Designing a nanobody against Cmr5

The target is the CRISPR type III-B/RAMP module-associated protein Cmr5 from Bacteroidota, possibly a single domain of it.

Target sequence: MVTEEEKEEISKKVSFDFEKLKGFISENEDFVKKDASAGIFSLGVLVHLVFSMQQANLGSTPFEKKLKGLHIASRDVERIYTEAVEKINQYSYQNTYKDLREFIADKLSTHKKEIEKMSNQEISFNFVCGLELGRKFKS

Starting nanobody, numbered sequentially along the chain: QVQLQESGGGLVQAGGSLRLSCAASGNISSIKGMGWYRQAPGKEREFVAGIGRRFTVYADSVKGRFTISRDNAKNTVYLQMNSLKPEDTAVYYCAALVSDDKNDYWGQGTQVTVSS

Backbone model:
């Protein structure tokens, strides 16, 4: 059973500020272009938020365990997005991350051919940077 | 093409320090970022630290102990590893992020062994 104090703590841990993410992307265009790279970086941020949700609500991170040891290639990107969105819906955070989710979906669908041409290193570096920097974009 | 050469690995006691270097050569202007990964025996390769023009990023397991830095005049990235633990034992690989290139760019790896 989740108390009102626990709900407030969860809200702080899973907060997100899309303007902070957009600011980072703008300041680092040479690293994360507006295109495919920004989408993959932002997917890493979304996955960080899923880990935060699971830790706050379950005390463990099953999605993190599922992703452990994976090297991210172009073929994994859409699957990871779909699974992350599924987890967000399971915890009823679909409205909290709507702008982020839609931004990622737009970049991944619009730039699918570009993503297929990216090296595994480029994909993995963008994704892991988003994952590890995700806390910077909380409210 | 980009070539990466790691150095600085070795054997060190727990609590000690090492500094890894990664010298880049070839088409340097195509590099958008650089990073360090590591692979312990029987484990998957994992991210350690990365550096771009305006940011650094660290895996949680090394944050506060490791520092990534860059010397642009030497085209070299460094990983200063302090307060080393036996769990840091791994082969450390330098990687370069090259935009619009399908190829992966890795160094040959350098062994770091931390004894208790």
């Amino acid at each position: 059973m989740v108390t009102e104090e626990e709900k407030e703590e969860i809200s702080k841990k899973v907060s997100f500020d899309f303007e902070k993410l957009k600011g980072f992307i703008s300041e680092n265009e040479d690293f994360v272009k507006k295109d495919a790279s920004a989408g993959i970086f932002s997917l890493g941020v979304l996955v960080h938020l899923v880990f935060s949700m699971q830790q706050a609500n379950l005390g463990s991170t099953p999605f993190e365990k599922k992703l452990k040891g994976l090297h991210i290639a172009s073929r994994d990107v859409e699957r990871i997005y779909t699974e992350a969105v599924e987890k967000i819906n399971q915890y009823s955070y679909q409205n909290t991350y709507k702008d982020l989710r839609e931004f990622i979906a737009d970049k991944l669908s619009t730039h699918k051919k570009e993503i297929e041409k990216m090296s595994n290193q480029e994909i993995s570096f963008n994704f892991v940077c988003g994952l590890e920097l995700g806390r910077k974009f909380k409210s | 093409q980009v070539q990466l050469q790691e150095s600085g690995g070795g054997l060190v006691q727990a609590g000690g320090s090492l500094r890894l270097s990664c010298a880049a050569s070839g088409n340097i202007s195509s590099i958008k970022g650089m990073g360090w990964y590591r692979q312990a025996p029987g484990k998957e390769r994992e991210f350690v630290a990365g550096i771009g023009r305006r940011f650094t990023v660290y895996a949680d397991s090394v944050k506060g102990r490791f520092t990534i830095s860059r010397d642009n005049a030497k085209n070299t990235v460094y990983l200063q590893m302090n307060s080393l633990k036996p769990e840091d034992t791994a082969v450390y690989y330098c990687a370069a992020l090259v935009s619009d290139d399908k190829n992966d760019y890795w160094g040959q790896g350098t062994q770091v062994t931390v004894s208790s």

All structures and binding effects described here are computed predictions, not measurements.

Q: The binder's Gly33, in CDR1, makes no steady contact, while Lys102, in CDR3, touches the target's Lys117 and hydrogen-bonds to its backbone at Glu116 and Met118. What happens to affinity with G33A and K102N?

A: Predicted affinity rises, and this candidate becomes the working design. Ala33 packs against the target's Phe31 and Phe125, and Asn102 bonds to the Lys117 backbone. The added methyl may fill a hydrophobic gap, though neither mutation is tested alone.

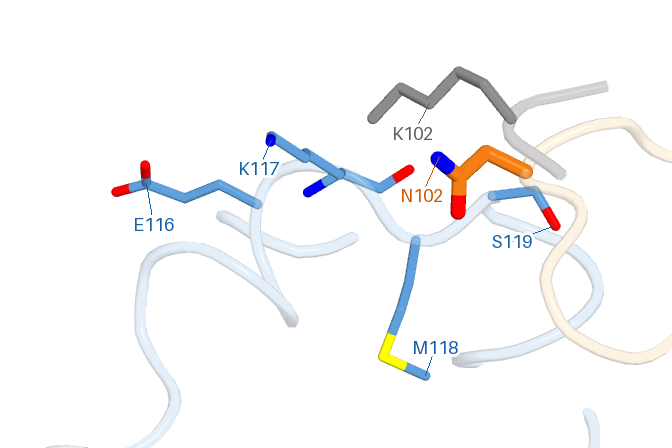
K102N beside target residues Glu116 to Ser119, with the old side chain gray, the new one orange and the target's residues blue. These views use one predicted model apiece and draw its polar contacts as dashes; some don't hold up in repeat predictions, and the text doesn't count them.

Q: I need a binder at least as good as the working design. Its Phe55, in CDR2, rests on the target's Phe24 and Phe31, and Asn102 holds Lys117. Does F55Y with N102K clear that bar?

A: No, it is predicted to fall short. Lys102 bonds to the Glu116 backbone, while Tyr55 leaves both phenylalanines for Asn28. Its hydroxyl may suit that oily patch poorly.

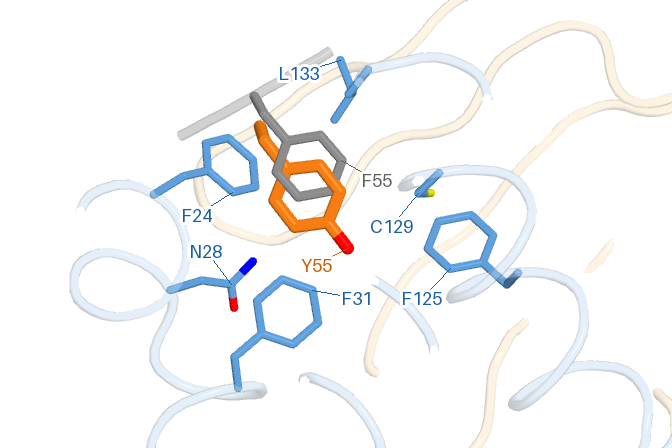
F55Y with target residues including Phe24, Asn28 and Phe31.

Q: The binder's Lys32, in CDR1, forms a salt bridge with the target's Glu122. Could you check whether K32R makes a stronger partner?

A: Yes, a stronger one in the model, and it is carried forward. Arg32 keeps the bridge, packs on Asp30 and bonds to the Phe31 backbone. Arginine's broad, hydrogen-bonding tip probably helps, although these contacts do not stay steady in later models.

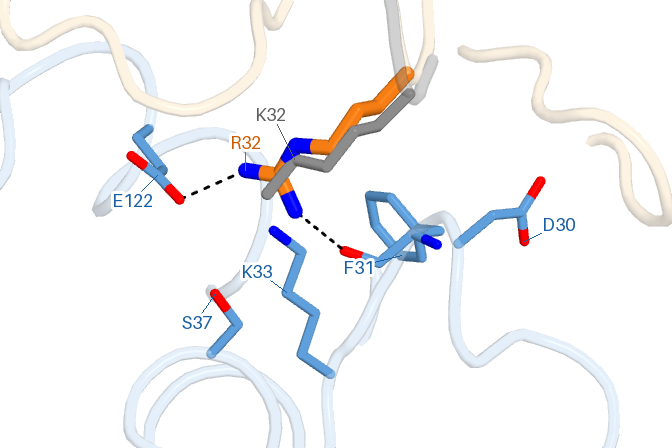
K32R with target residues including Asp30, Phe31 and Glu122.

Q: The binder's Leu97, in CDR3, lies against the target's Phe31, Glu122 and Phe125. How does affinity respond to L97I?

A: Computed affinity rises, so Ile97 joins the working design. It packs on Gln121, Glu122 and Phe125. Nearby, the binder's Ser99 gains a hydrogen bond to Glu122, and Asp100 forms salt bridges with the target's Lys33 and Lys34, suggesting a better-seated loop.

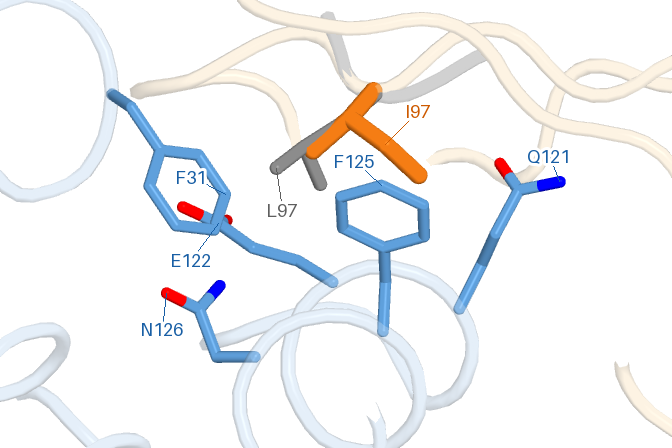
L97I with target residues including Phe31, Gln121, Glu122 and Phe125.

Q: With the binder's Ile97 resting on the target's Gln121, Glu122 and Phe125, is I97V at least as good?

A: No, the prediction is worse. Valine loses Gln121, and the binder's Ser99 lets go of Glu122. It seems a carbon too short for the space.

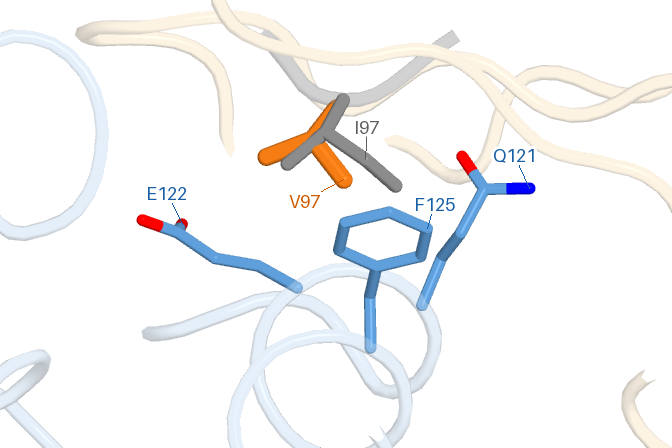
I97V beside the target's Gln121, Glu122 and Phe125.

Q: In CDR3, Asp100 pairs with the target's Lys33 and Lys34, while Asn102 now only grazes Lys117 to Ser119. Do D100N and N102L give a stronger partner?

A: No, a roughly equivalent one by prediction, so the working design stays. Asn100 has a hydrogen bond to Lys34 in place of the salt bridges, and Leu102 packs on Lys117 and Met118. Loss and gain may cancel.

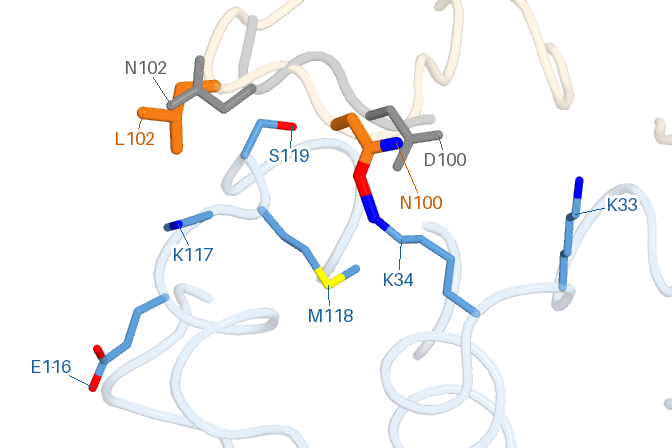
N102L and D100N with target residues including Lys33, Lys34, Lys117 and Met118.

Q: In CDR3, Ser99 bonds to the target's Glu122, and Asp104 bonds to Ser119 and the Gln121 backbone while packing on Gln121. What do S99T and D104S do to affinity?

A: Modelled affinity holds about steady, and neither is kept. Thr99 only brushes Lys33 and Glu122, and Ser104 retains just the packing. Those hydrogen bonds appear dispensable, perhaps because water can replace them.

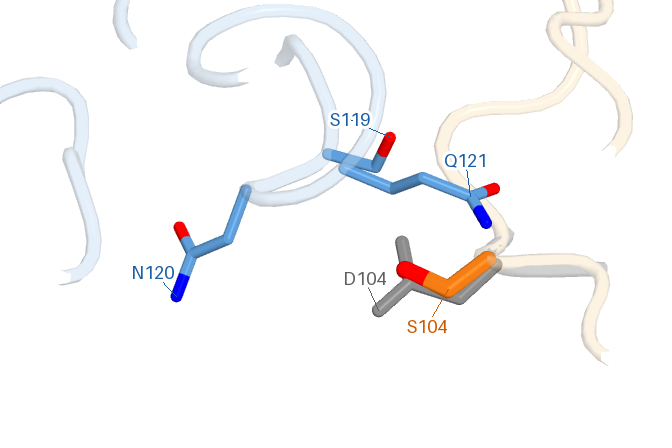
D104S beside the target's Ser119, Asn120 and Gln121.

Q: In CDR2, Arg54 skims the target's Glu27 and Asn28, and Phe55 sits on Phe24 and Phe31. Does R54P with F55Q at least match the working design?

A: No, it is predicted to fall far short, and the model cannot place the binder reliably. Proline may distort the loop and glutamine removes a hydrophobic ring, but their effects cannot be separated.

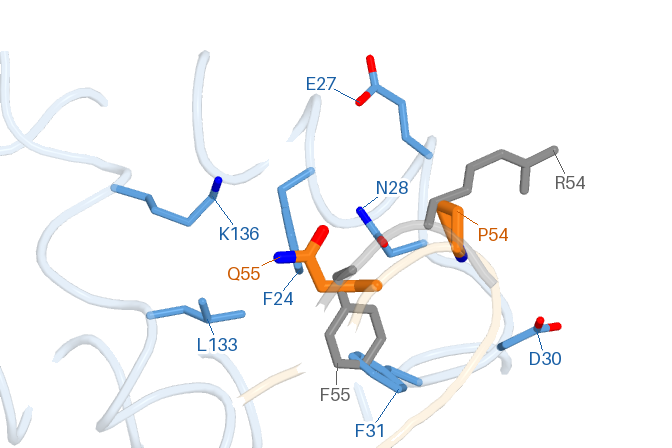
F55Q and R54P with target residues including Phe24, Glu27, Asn28 and Phe31.

Q: The binder's Phe55 touches the target's Phe24 and Phe31, and Ser99 bonds to Glu122. Would F55W with S99P bind more strongly?

A: No, it is expected to bind more weakly. Trp55 also reaches Asn28, Phe125 and Cys129, but Pro99 cannot donate the hydrogen bond, and the binder's Asp100 loses Lys33. Broader contact need not mean better fit.

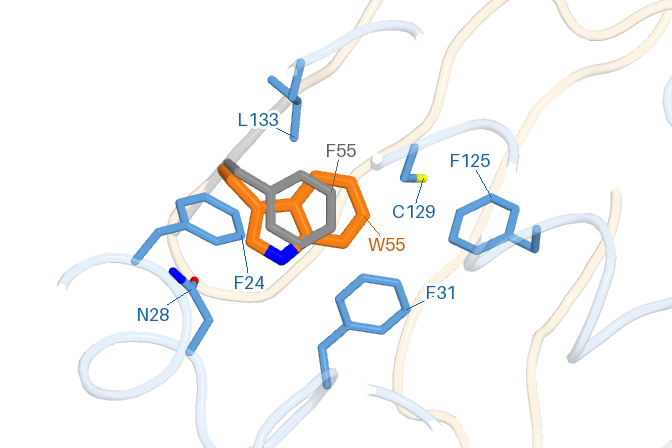
F55W with target residues including Phe24, Phe31, Phe125 and Cys129.

Q: The binder's Asp104 holds the target's Ser119 and Gln121. What happens to affinity with D104T?

A: Predicted affinity falls sharply. Thr104 still packs on Gln121 but bonds to the Glu122 backbone instead. Serine lost the original bonds without evident harm, albeit alongside S99T, so threonine's branched shape may be the problem.

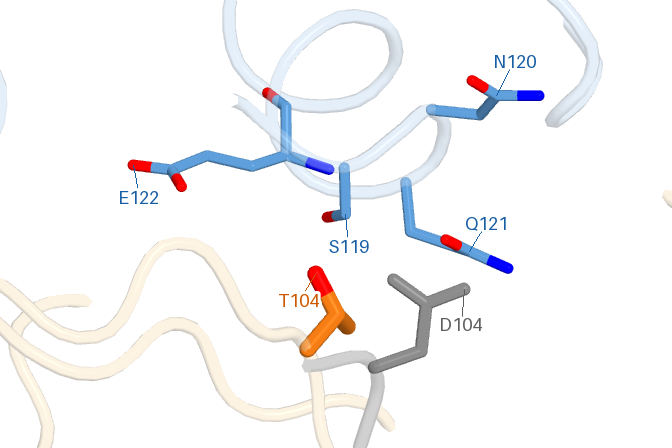
D104T beside target residues Ser119 to Glu122.

Q: The binder's Ile97 fits against the target's Gln121, Glu122 and Phe125. Is I97Y at least its equal?

A: No, it is far worse in the model. Tyr97 bonds to Glu122 and the Phe31 backbone, but the binder's Ser99 loses Glu122 and Asp100 loses Lys33. The bulky ring probably displaces the loop.

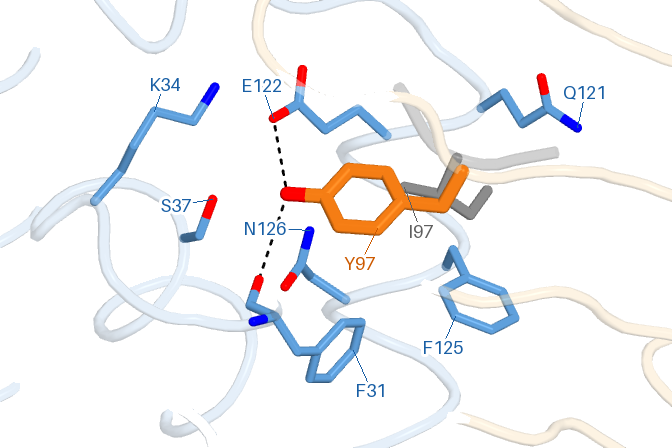
I97Y with target residues including Phe31, Glu122 and Phe125.

Q: The binder's Val57, in CDR2, packs on the target's Cys129, Glu132 and Leu133. Could you check whether V57L makes a stronger partner?

A: No, a much weaker one by prediction. Leu57 loses Leu133, and in the binder's framework Tyr37 loses Phe125 and Phe47 loses Glu132. The longer side chain may prop the surfaces apart.

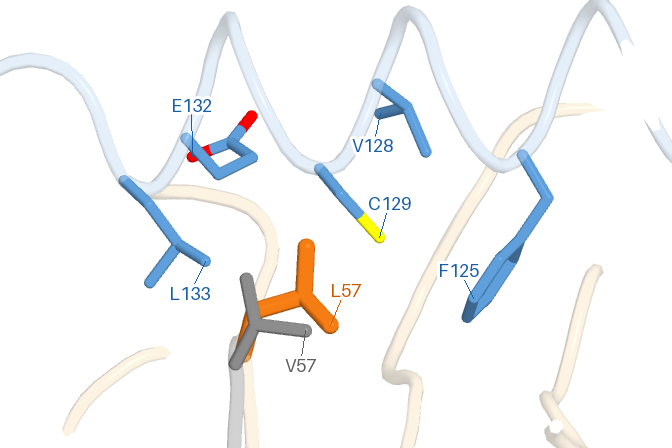
V57L with target residues including Cys129, Glu132 and Leu133.

Q: The binder's Phe55 lies on the target's Phe24 and Phe31. How does affinity respond to F55W alone?

A: Computed affinity drops steeply. Trp55 touches Asn28, Phe31, Phe125 and Cys129 but loses Phe24, suggesting that the larger ring sits awkwardly. The contacts do not explain why the loss is milder alongside S99P.

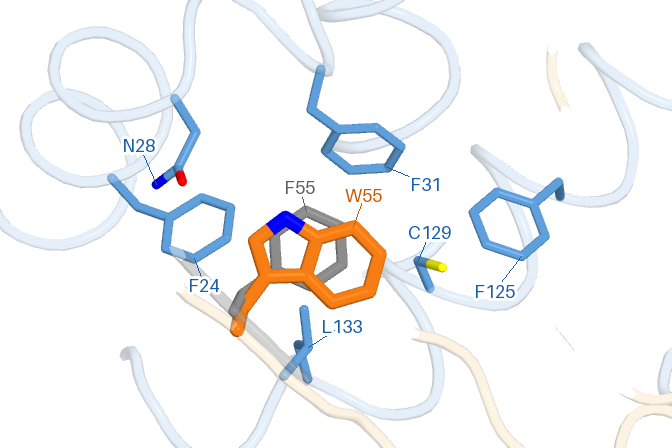
F55W with target residues including Phe24, Asn28 and Phe31.

Q: Given the binder's Ile97 packing on the target's Gln121, Glu122 and Phe125, does I97S meet the working design's standard?

A: No, it is predicted to miss by a wide margin. Ser97 touches Phe125 and bonds to Glu122, which the binder's Ser99 releases. A small polar group apparently cannot replace isoleucine's hydrophobic bulk.

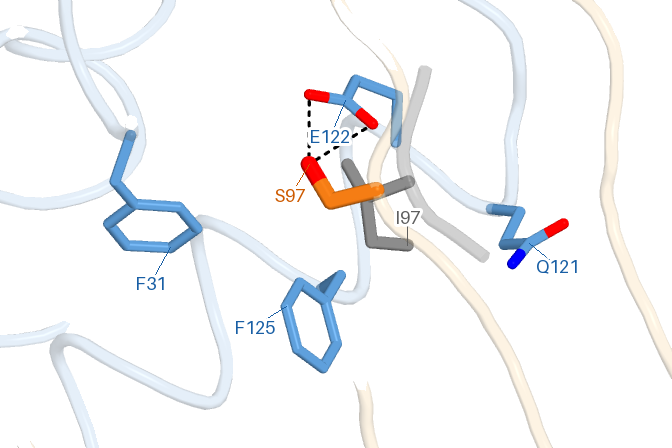
I97S beside the target's Phe31, Gln121, Glu122 and Phe125.

Q: The binder's Val57 contacts the target's Cys129, Glu132 and Leu133, while Asn102 lightly meets Lys117 to Ser119. Do V57A and N102K make a stronger partner?

A: No, a comparable one in the model, and it is set aside. Ala57 keeps only Leu133, while Lys102 packs on Lys117 and Met118 and bonds to the Glu116 and Met118 backbone. Either both mutations are mild or they offset each other.

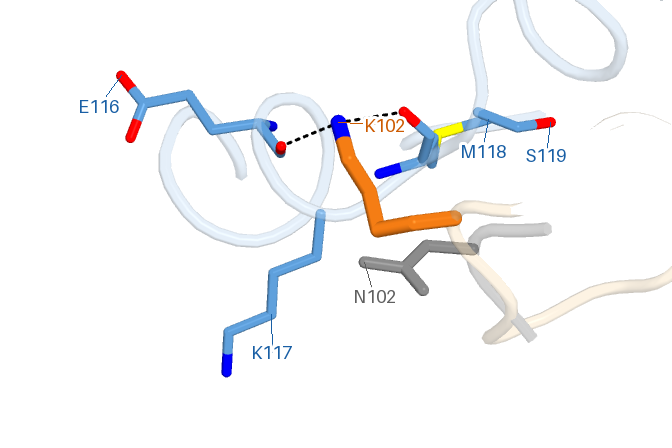
N102K beside target residues Glu116 to Ser119.

Q: In CDR3, Ala96 hardly reaches the target's Gln121, and Asp101 hardly reaches Ser119. What do A96Y and D101E do to affinity?

A: Modelled affinity falls. Neither new residue makes firm contact, while the binder's Ala33 loses Phe31, Tyr37 loses Phe125 and Ser99 loses Glu122. The added bulk may disturb the binder's shape.

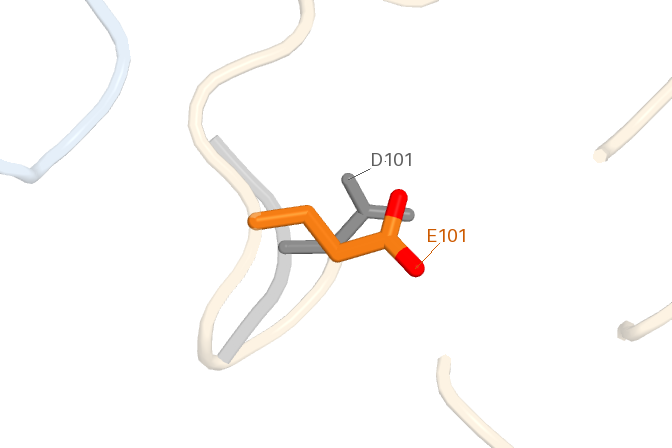
D101E, with no target residue close enough to be drawn.

Q: The binder's Tyr105, in CDR3, bonds to the target's Gln121 through its own backbone. Is Y105S at least as good?

A: No, the prediction is worse. The backbone bond survives, but the binder's Ser99 loses Glu122 and Asp100 loses Lys34. The ring may help support the loop.

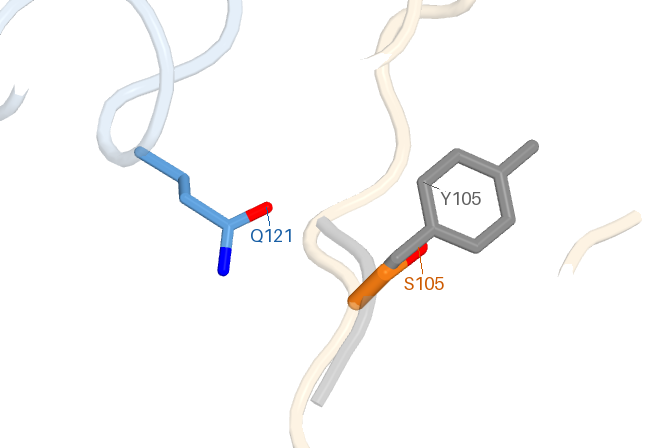
Y105S beside the target's Gln121.

The best design overall carries K32R, G33A, L97I and K102N. It is predicted to be far better than the start, with a confidently modelled interface.

Final sequence: QVQLQESGGGLVQAGGSLRLSCAASGNISSIRAMGWYRQAPGKEREFVAGIGRRFTVYADSVKGRFTISRDNAKNTVYLQMNSLKPEDTAVYYCAAIVSDDNNDYWGQGTQVTVSS

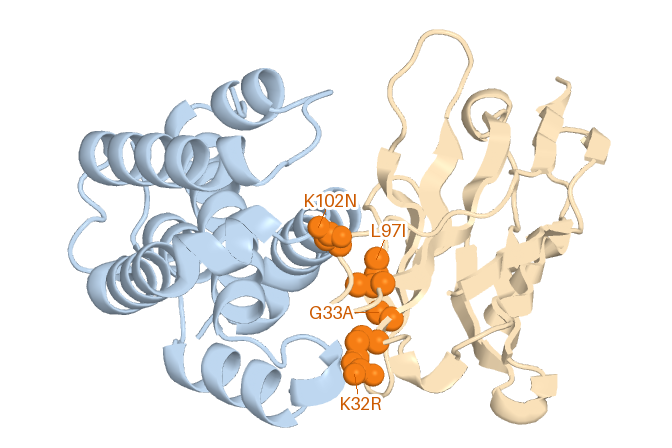
The final complex, with the target pale blue, the binder pale orange and side chains that differ from the start as orange spheres.

The predictions favor closely sized hydrophobic side chains against the target's helical face around Phe24, Phe31, Phe125 and Leu133. On the binder, that means isoleucine at 97, phenylalanine at 55, a small residue such as valine at 57 and probably alanine at 33, supported by the framework's Tyr37 and Phe47.

Around this core, they favor arginine over lysine at binder position 32 and keeping Tyr105. The binder's Arg53, Asp60 and Asp100 complement the target's Asp30, Arg135 and Lys33/Lys34 respectively, though none is varied alone. Positions 99, 100 and 102 accept some changes in paired mutations.

The models disfavor extra bulk at 55, 57 and 97, smaller or polar residues at 97, and threonine at 104. New contacts tend not to help when they come at the cost of the core's fit.